Modelled effects of single edits in a nanobody against a DUF4259 domain-containing protein

The target was a DUF4259 domain-containing protein, with the sequence: MGAWGTGIFENDDVLDWKADLLDSDDIELIEETIEEVLEEEYIDSDLASNALGAIEILAALQGSPGKEIMNNRSNTEDLYDWIDKHKGKGKKLISKAKRAVKKIKKDSELKELWEESEEYSICLNTIEDLENRL

The starting nanobody, numbered sequentially along its chain, was: QVQLVESGGGLVQAGGSLRLSCAASGFTFGINAVWWYRQAPGKEREWVAAIRTNTGNTWYADSVKGRFTISRDNAKNTVYLQMNSLKPEDTAVYYCNVLEDSSGDDADVYWGQGTQVTVSA

All structures and effects on binding were computed, and none was tested by experiment.

The first variant carried Leu99Phe in CDR3, where the leucine lay against target Gln62 and Lys87. The edit was predicted to be tolerated, without benefit, so the starting design remained the parent sequence. The ring also reached target Gly63 and Gly88, but binder Ala33 lost touch with Gly63 and binder Tyr37 lost its hydrogen bond to target Asp84. Gains and losses may have cancelled.

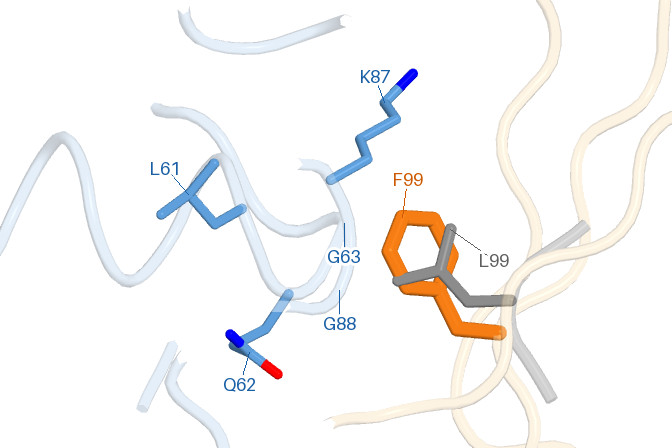
Leu99Phe is shown with the old side chain in gray, the new one in orange, and target Leu61, Gln62, Gly63, Lys87 and Gly88 in blue. The close-ups each come from a single predicted structure, whose polar contacts are dashed; only those that persist from model to model count as bonds in the text.

Ser102Gly removed the side chain of a CDR3 residue whose backbone hydrogen-bonded to target Lys91. The modelled interaction was essentially unchanged, and the edit was not kept. Glycine made the same backbone bond, which probably left the serine hydroxyl dispensable.

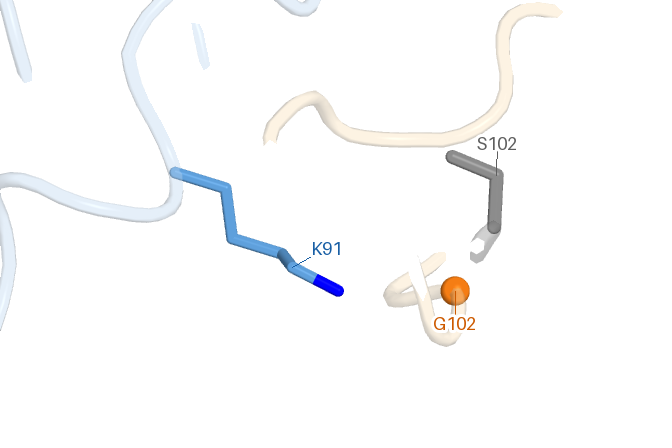
Ser102Gly is shown beside target Lys91.

In CDR1, Asn32Tyr replaced a residue that only grazed target Gln62. This edit was predicted to be advantageous, and the variant became the parent sequence. Tyrosine rested against Gln62 and hydrogen-bonded to it, although binder Trp47 lost contact with target Pro65. The longer aromatic side chain probably bridged a gap that asparagine could scarcely span.

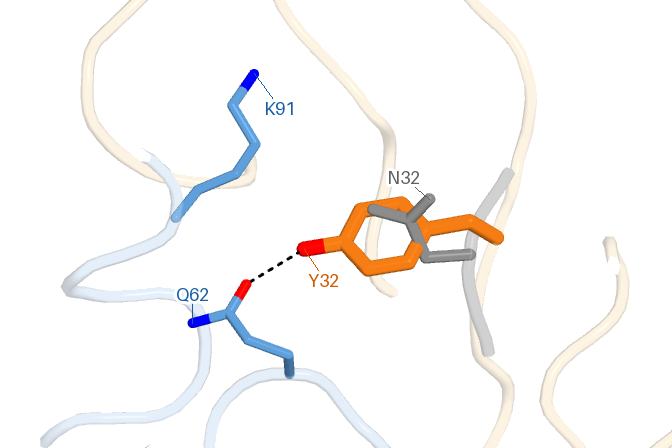
Asn32Tyr is shown with target Gln62 and Lys91.

Val109Leu lengthened a CDR3 side chain that touched target Lys87. Predicted binding stayed about level, so valine was retained. Leucine met the same lysine, suggesting that either aliphatic residue could serve here. Contacts gained elsewhere, including binder Tyr32 against target Lys91, brought no evident benefit.

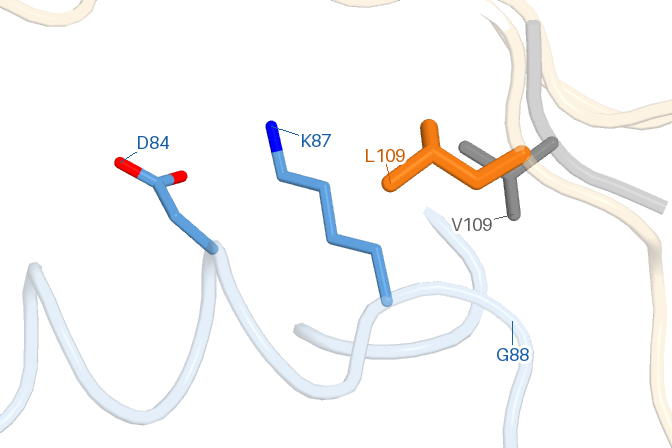
Val109Leu is shown near target Asp84, Lys87 and Gly88.

Ala107Leu altered a CDR3 residue that sat against target Gly88 and shared a backbone hydrogen bond with it. The modelled interaction got stronger, and the edit was carried forward. Leucine preserved those contacts and extended to target Gln62 and Lys91, while binder Trp35 gained a hydrogen bond to the backbone of target Gly63. Glutamine and lysine have nonpolar stems beneath their polar tips, and covering these may explain the gain.

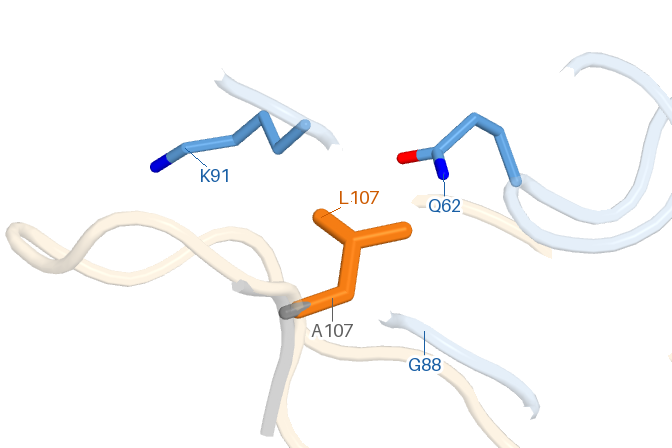
Ala107Leu is shown among target Gln62, Gly88 and Lys91.

Leu107Gln then exchanged that leucine, in contact with target Gln62, Gly88 and Lys91, for a polar residue of similar size. The change was predicted to be damaging, and leucine stayed. Glutamine held only the contacts with Gly88, much as alanine had. This supported the inference that the position rewarded hydrophobic bulk rather than size alone.

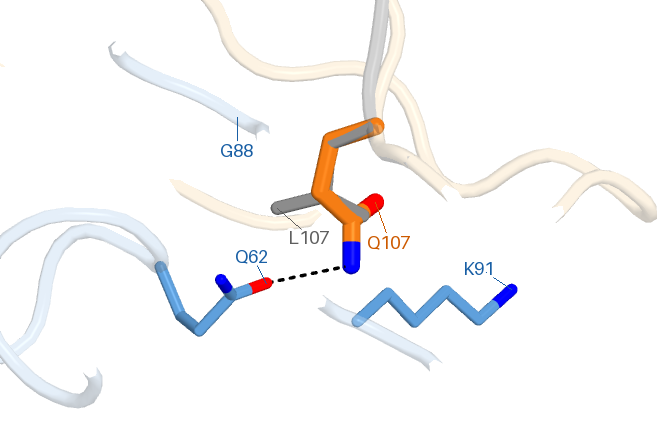
Leu107Gln is shown among target Gln62, Gly88 and Lys91.

The CDR2 edit Thr55Asn changed a residue with no persistent target contact. It made no appreciable difference to predicted binding and was set aside. Asparagine likewise found no lasting partner, consistent with a position outside the main interface.

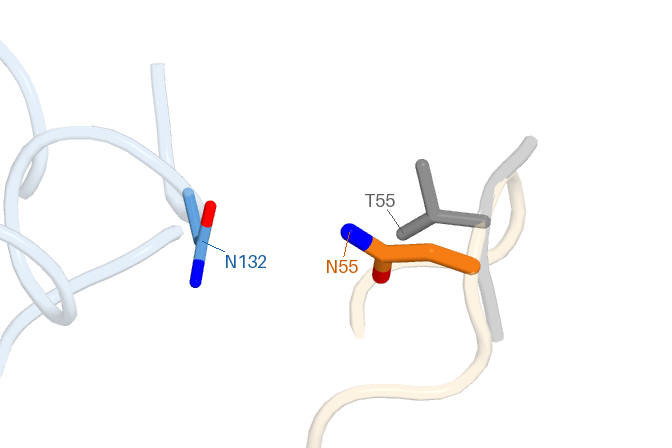
Thr55Asn is shown with target Asn132.

Asp106Trp replaced a CDR3 aspartate that lay along target Lys89 and hydrogen-bonded to the backbone of target Gly90. The modelled interaction became much weaker, and the variant was dropped. Tryptophan still touched Lys89 but lost the hydrogen bond. Binder Asp105 also lost its backbone bond to target Lys92, and binder Leu107 its contact with target Lys91, so the bulky ring probably disturbed this whole stretch of the loop.

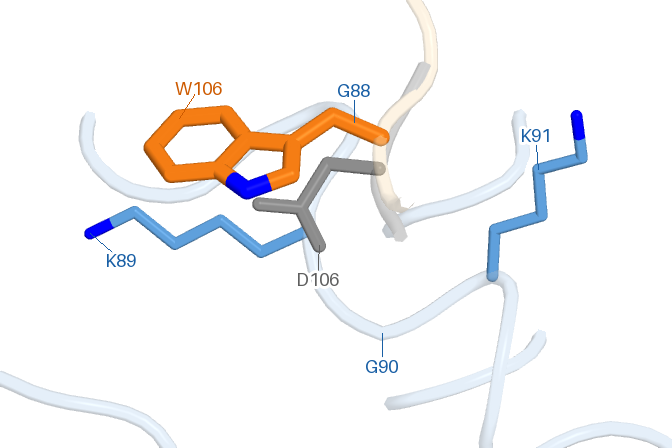
Asp106Trp is shown along target Gly88, Lys89, Gly90 and Lys91.

Trp59Gln changed a CDR2 tryptophan that contacted target Ser64, Pro65, Met70 and Arg133 and hydrogen-bonded to the Pro65 backbone. The edit was predicted to be advantageous and entered the parent sequence. Glutamine kept the hydrogen bond and the Pro65 and Met70 contacts, trading Ser64 and Arg133 for target Gly66 and Lys67. Binder Ala50 now met Pro65, and the backbone of binder Tyr60 bonded to target Asn71. The slimmer, flexible side chain may have let CDR2 settle closer to the target.

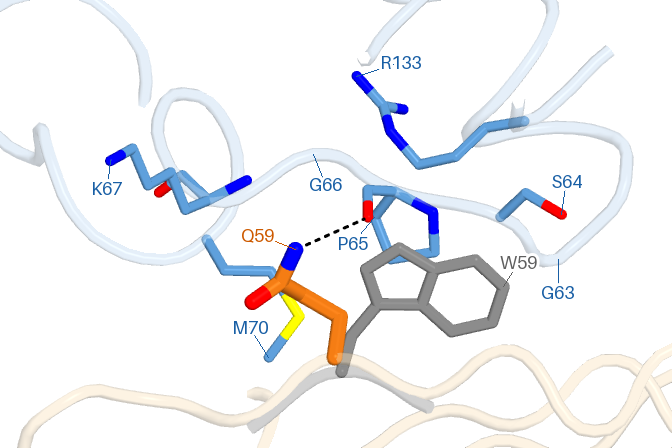
Trp59Gln is shown with target Gly63 through Lys67, Met70 and Arg133.

Also in CDR2, Arg52Ile replaced an arginine that hydrogen-bonded to target Ser64. A far weaker modelled interaction resulted, and arginine was retained. Isoleucine touched target Gly63 and Ser64 without a hydrogen bond, and binder Ala33, Ala50 and Gln59 lost their respective contacts with target Gly63, Pro65 and Gly66. A branched, nonpolar residue appeared to unseat its neighbours from this loop.

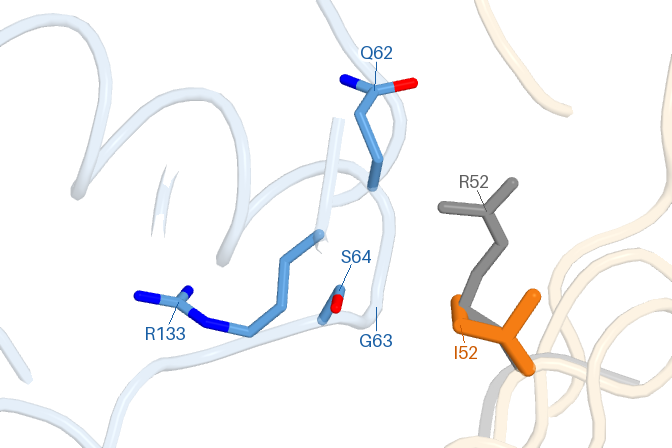
Arg52Ile is shown near target Gln62, Gly63, Ser64 and Arg133.

Thr55Asn was tried again in the updated parent sequence, where the threonine still lacked a stable partner. Its predicted effect was neutral, and it was not adopted. Asparagine just brushed target Asn132, presumably too lightly to matter.

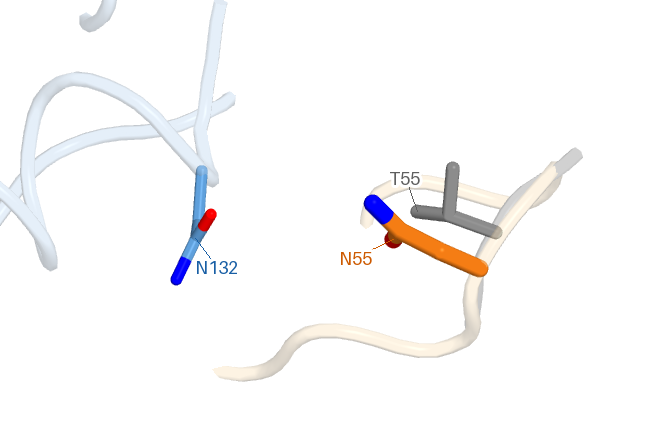
Thr55Asn is shown with target Asn132.

Ser102Gly was also repeated, with the serine backbone still bonded to target Lys91. The edit was again predicted to be tolerated and was not kept. The backbone bond survived, as expected for a contact that needs no side chain.

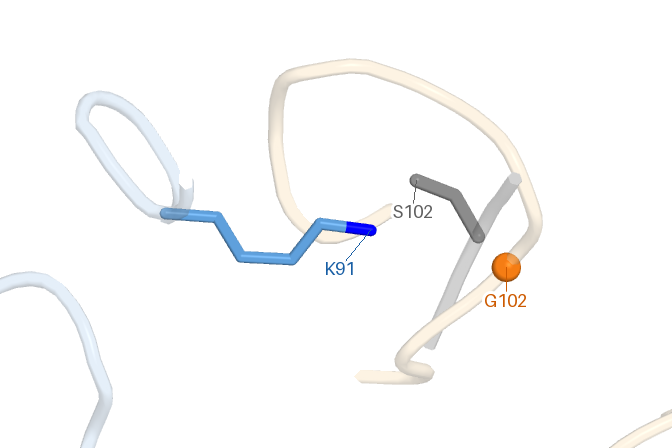
Ser102Gly is shown beside target Lys91.

Gly104Asn added a side chain to a CDR3 residue in marginal contact with target Lys91. The modelled interaction was neither stronger nor weaker, and glycine remained. The asparagine backbone hydrogen-bonded to Lys91, but binder Asp105 lost its packing and salt bridge with target Lys92, possibly offsetting the gain.

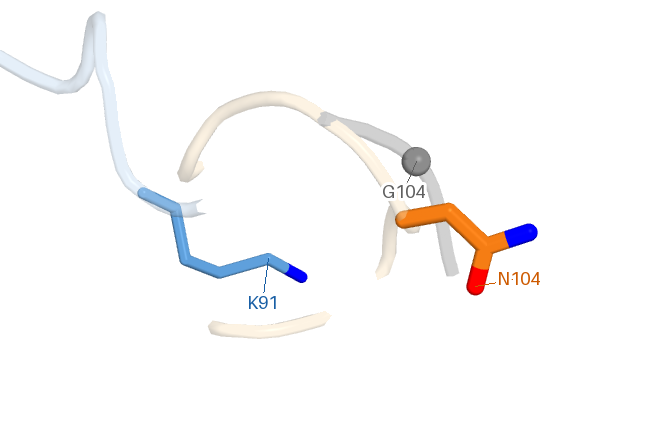
Gly104Asn is shown beside target Lys91.

Asp105Tyr replaced that CDR3 aspartate, which, besides its packing and salt bridge with target Lys92, made backbone hydrogen bonds to target Lys91 and Lys92. The substitution was predicted to be tolerated but was not carried forward. Tyrosine kept only a glancing contact with Lys91. Binder Ser102 lost its bond to that lysine, while binder Asp101 gained packing against it. The contacts did not explain why these losses cost so little.

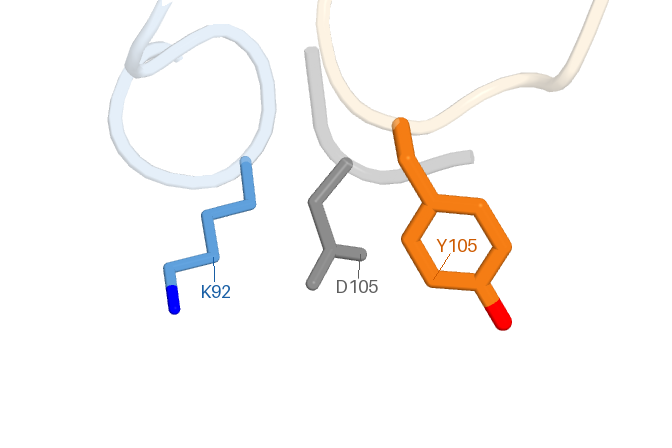
Asp105Tyr is shown beside target Lys92.

In CDR1, Ala33Tyr enlarged a residue that sat against target Gly63. This was predicted to be severely damaging, and alanine was kept. Tyrosine maintained the contact and added a hydrogen bond to target Ser64. However, binder Tyr32 lost its packing with target Gln62, binder Trp35 exchanged target Lys87 for Met70, and binder Trp47 lost a hydrogen bond to target Asp84. The ring probably needed more room than the site offered, displacing the surrounding aromatic residues.

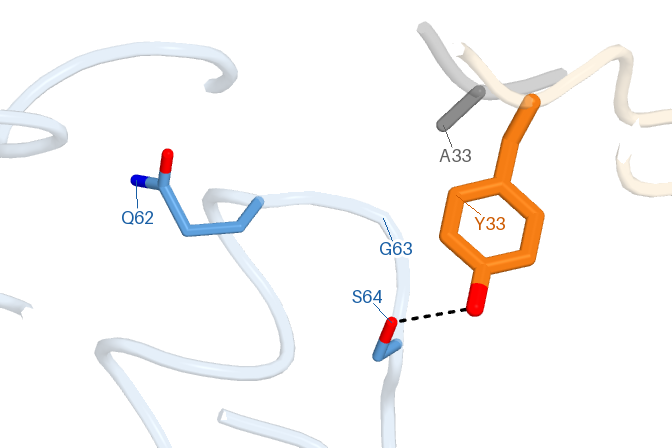
Ala33Tyr is shown with target Gln62, Gly63 and Ser64.

Asp106Asn removed the charge from the CDR3 residue that touched target Lys89 and bonded to the backbone of target Gly90. Predicted binding held steady, and the parent sequence stood. Asparagine reproduced both contacts. Taken with the tryptophan variant, this suggested that compact shape and hydrogen bonding mattered more here than negative charge.

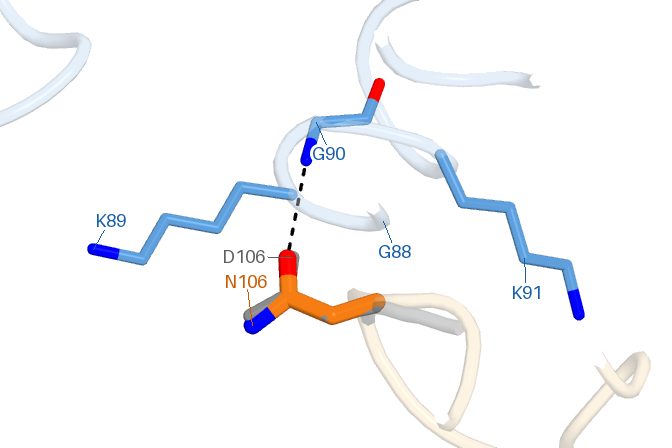
Asp106Asn is shown along target Gly88, Lys89, Gly90 and Lys91.

Arg52Lys exchanged the CDR2 arginine bonded to target Ser64 for another basic residue. The edit was predicted to be tolerated, with no gain, and arginine stayed. Lysine lay against Ser64 without the hydrogen bond. Loss of that bond alone was therefore unlikely to explain the isoleucine result, leaving length, flexibility or positive charge as more plausible requirements.

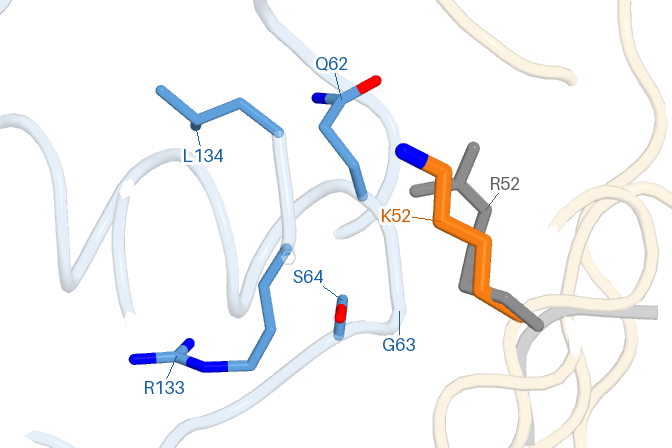
Arg52Lys is shown near target Gln62, Gly63, Ser64, Arg133 and Leu134.

Gly104Arg put a long basic side chain on the CDR3 glycine that skimmed target Lys91. The modelled interaction changed little, and the edit was not kept. Arginine made only faint contact with target Lys91 and Lys92. The backbone bond to Lys91 passed from binder Ser102 to Ser103, and binder Asp105 lost its salt bridge, suggesting that this segment could rearrange at little cost.

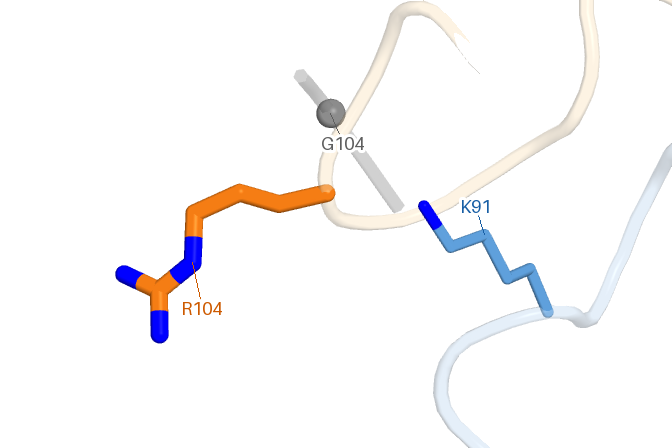
Gly104Arg is shown beside target Lys91.

The best design combined Asn32Tyr, Trp59Gln and Ala107Leu. Its interface was predicted with confidence, and its modelled interaction was much stronger than that of the starting nanobody.

Its sequence was: QVQLVESGGGLVQAGGSLRLSCAASGFTFGIYAVWWYRQAPGKEREWVAAIRTNTGNTQYADSVKGRFTISRDNAKNTVYLQMNSLKPEDTAVYYCNVLEDSSGDDLDVYWGQGTQVTVSA

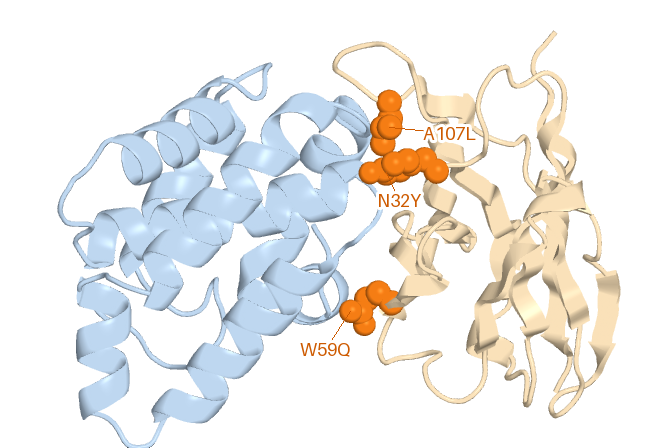
The final complex is shown with the target in pale blue, the binder in pale orange and the side chains that differ from the start as orange spheres.

Overall, the predictions favored a binder that fitted closely against two target stretches, Gln62 to Asn71 and Asp84 to Lys92. Along the first, they favored tyrosine at binder position 32 to reach Gln62, a small residue at 33 against Gly63, a long basic residue at 52 beside Ser64, and glutamine over tryptophan at 59 along Pro65 to Lys67. Along the second, they favored a compact hydrogen-bonding residue, aspartate or asparagine, at binder position 106 and a hydrophobic leucine at 107. Binder Trp35, Tyr37, Trp47, Asp62, Asn97 and Asp101 also contacted the target, but were never edited, so their importance remained untested.

The predictions disfavored large aromatic residues at binder positions 33 and 106, isoleucine at 52 and polar glutamine at 107. The substitutions tried at 55, 99, 102, 104, 105 and 109 made little difference, even when a salt bridge was lost. The favored side chains generally extended the fit while leaving most neighbouring contacts in place.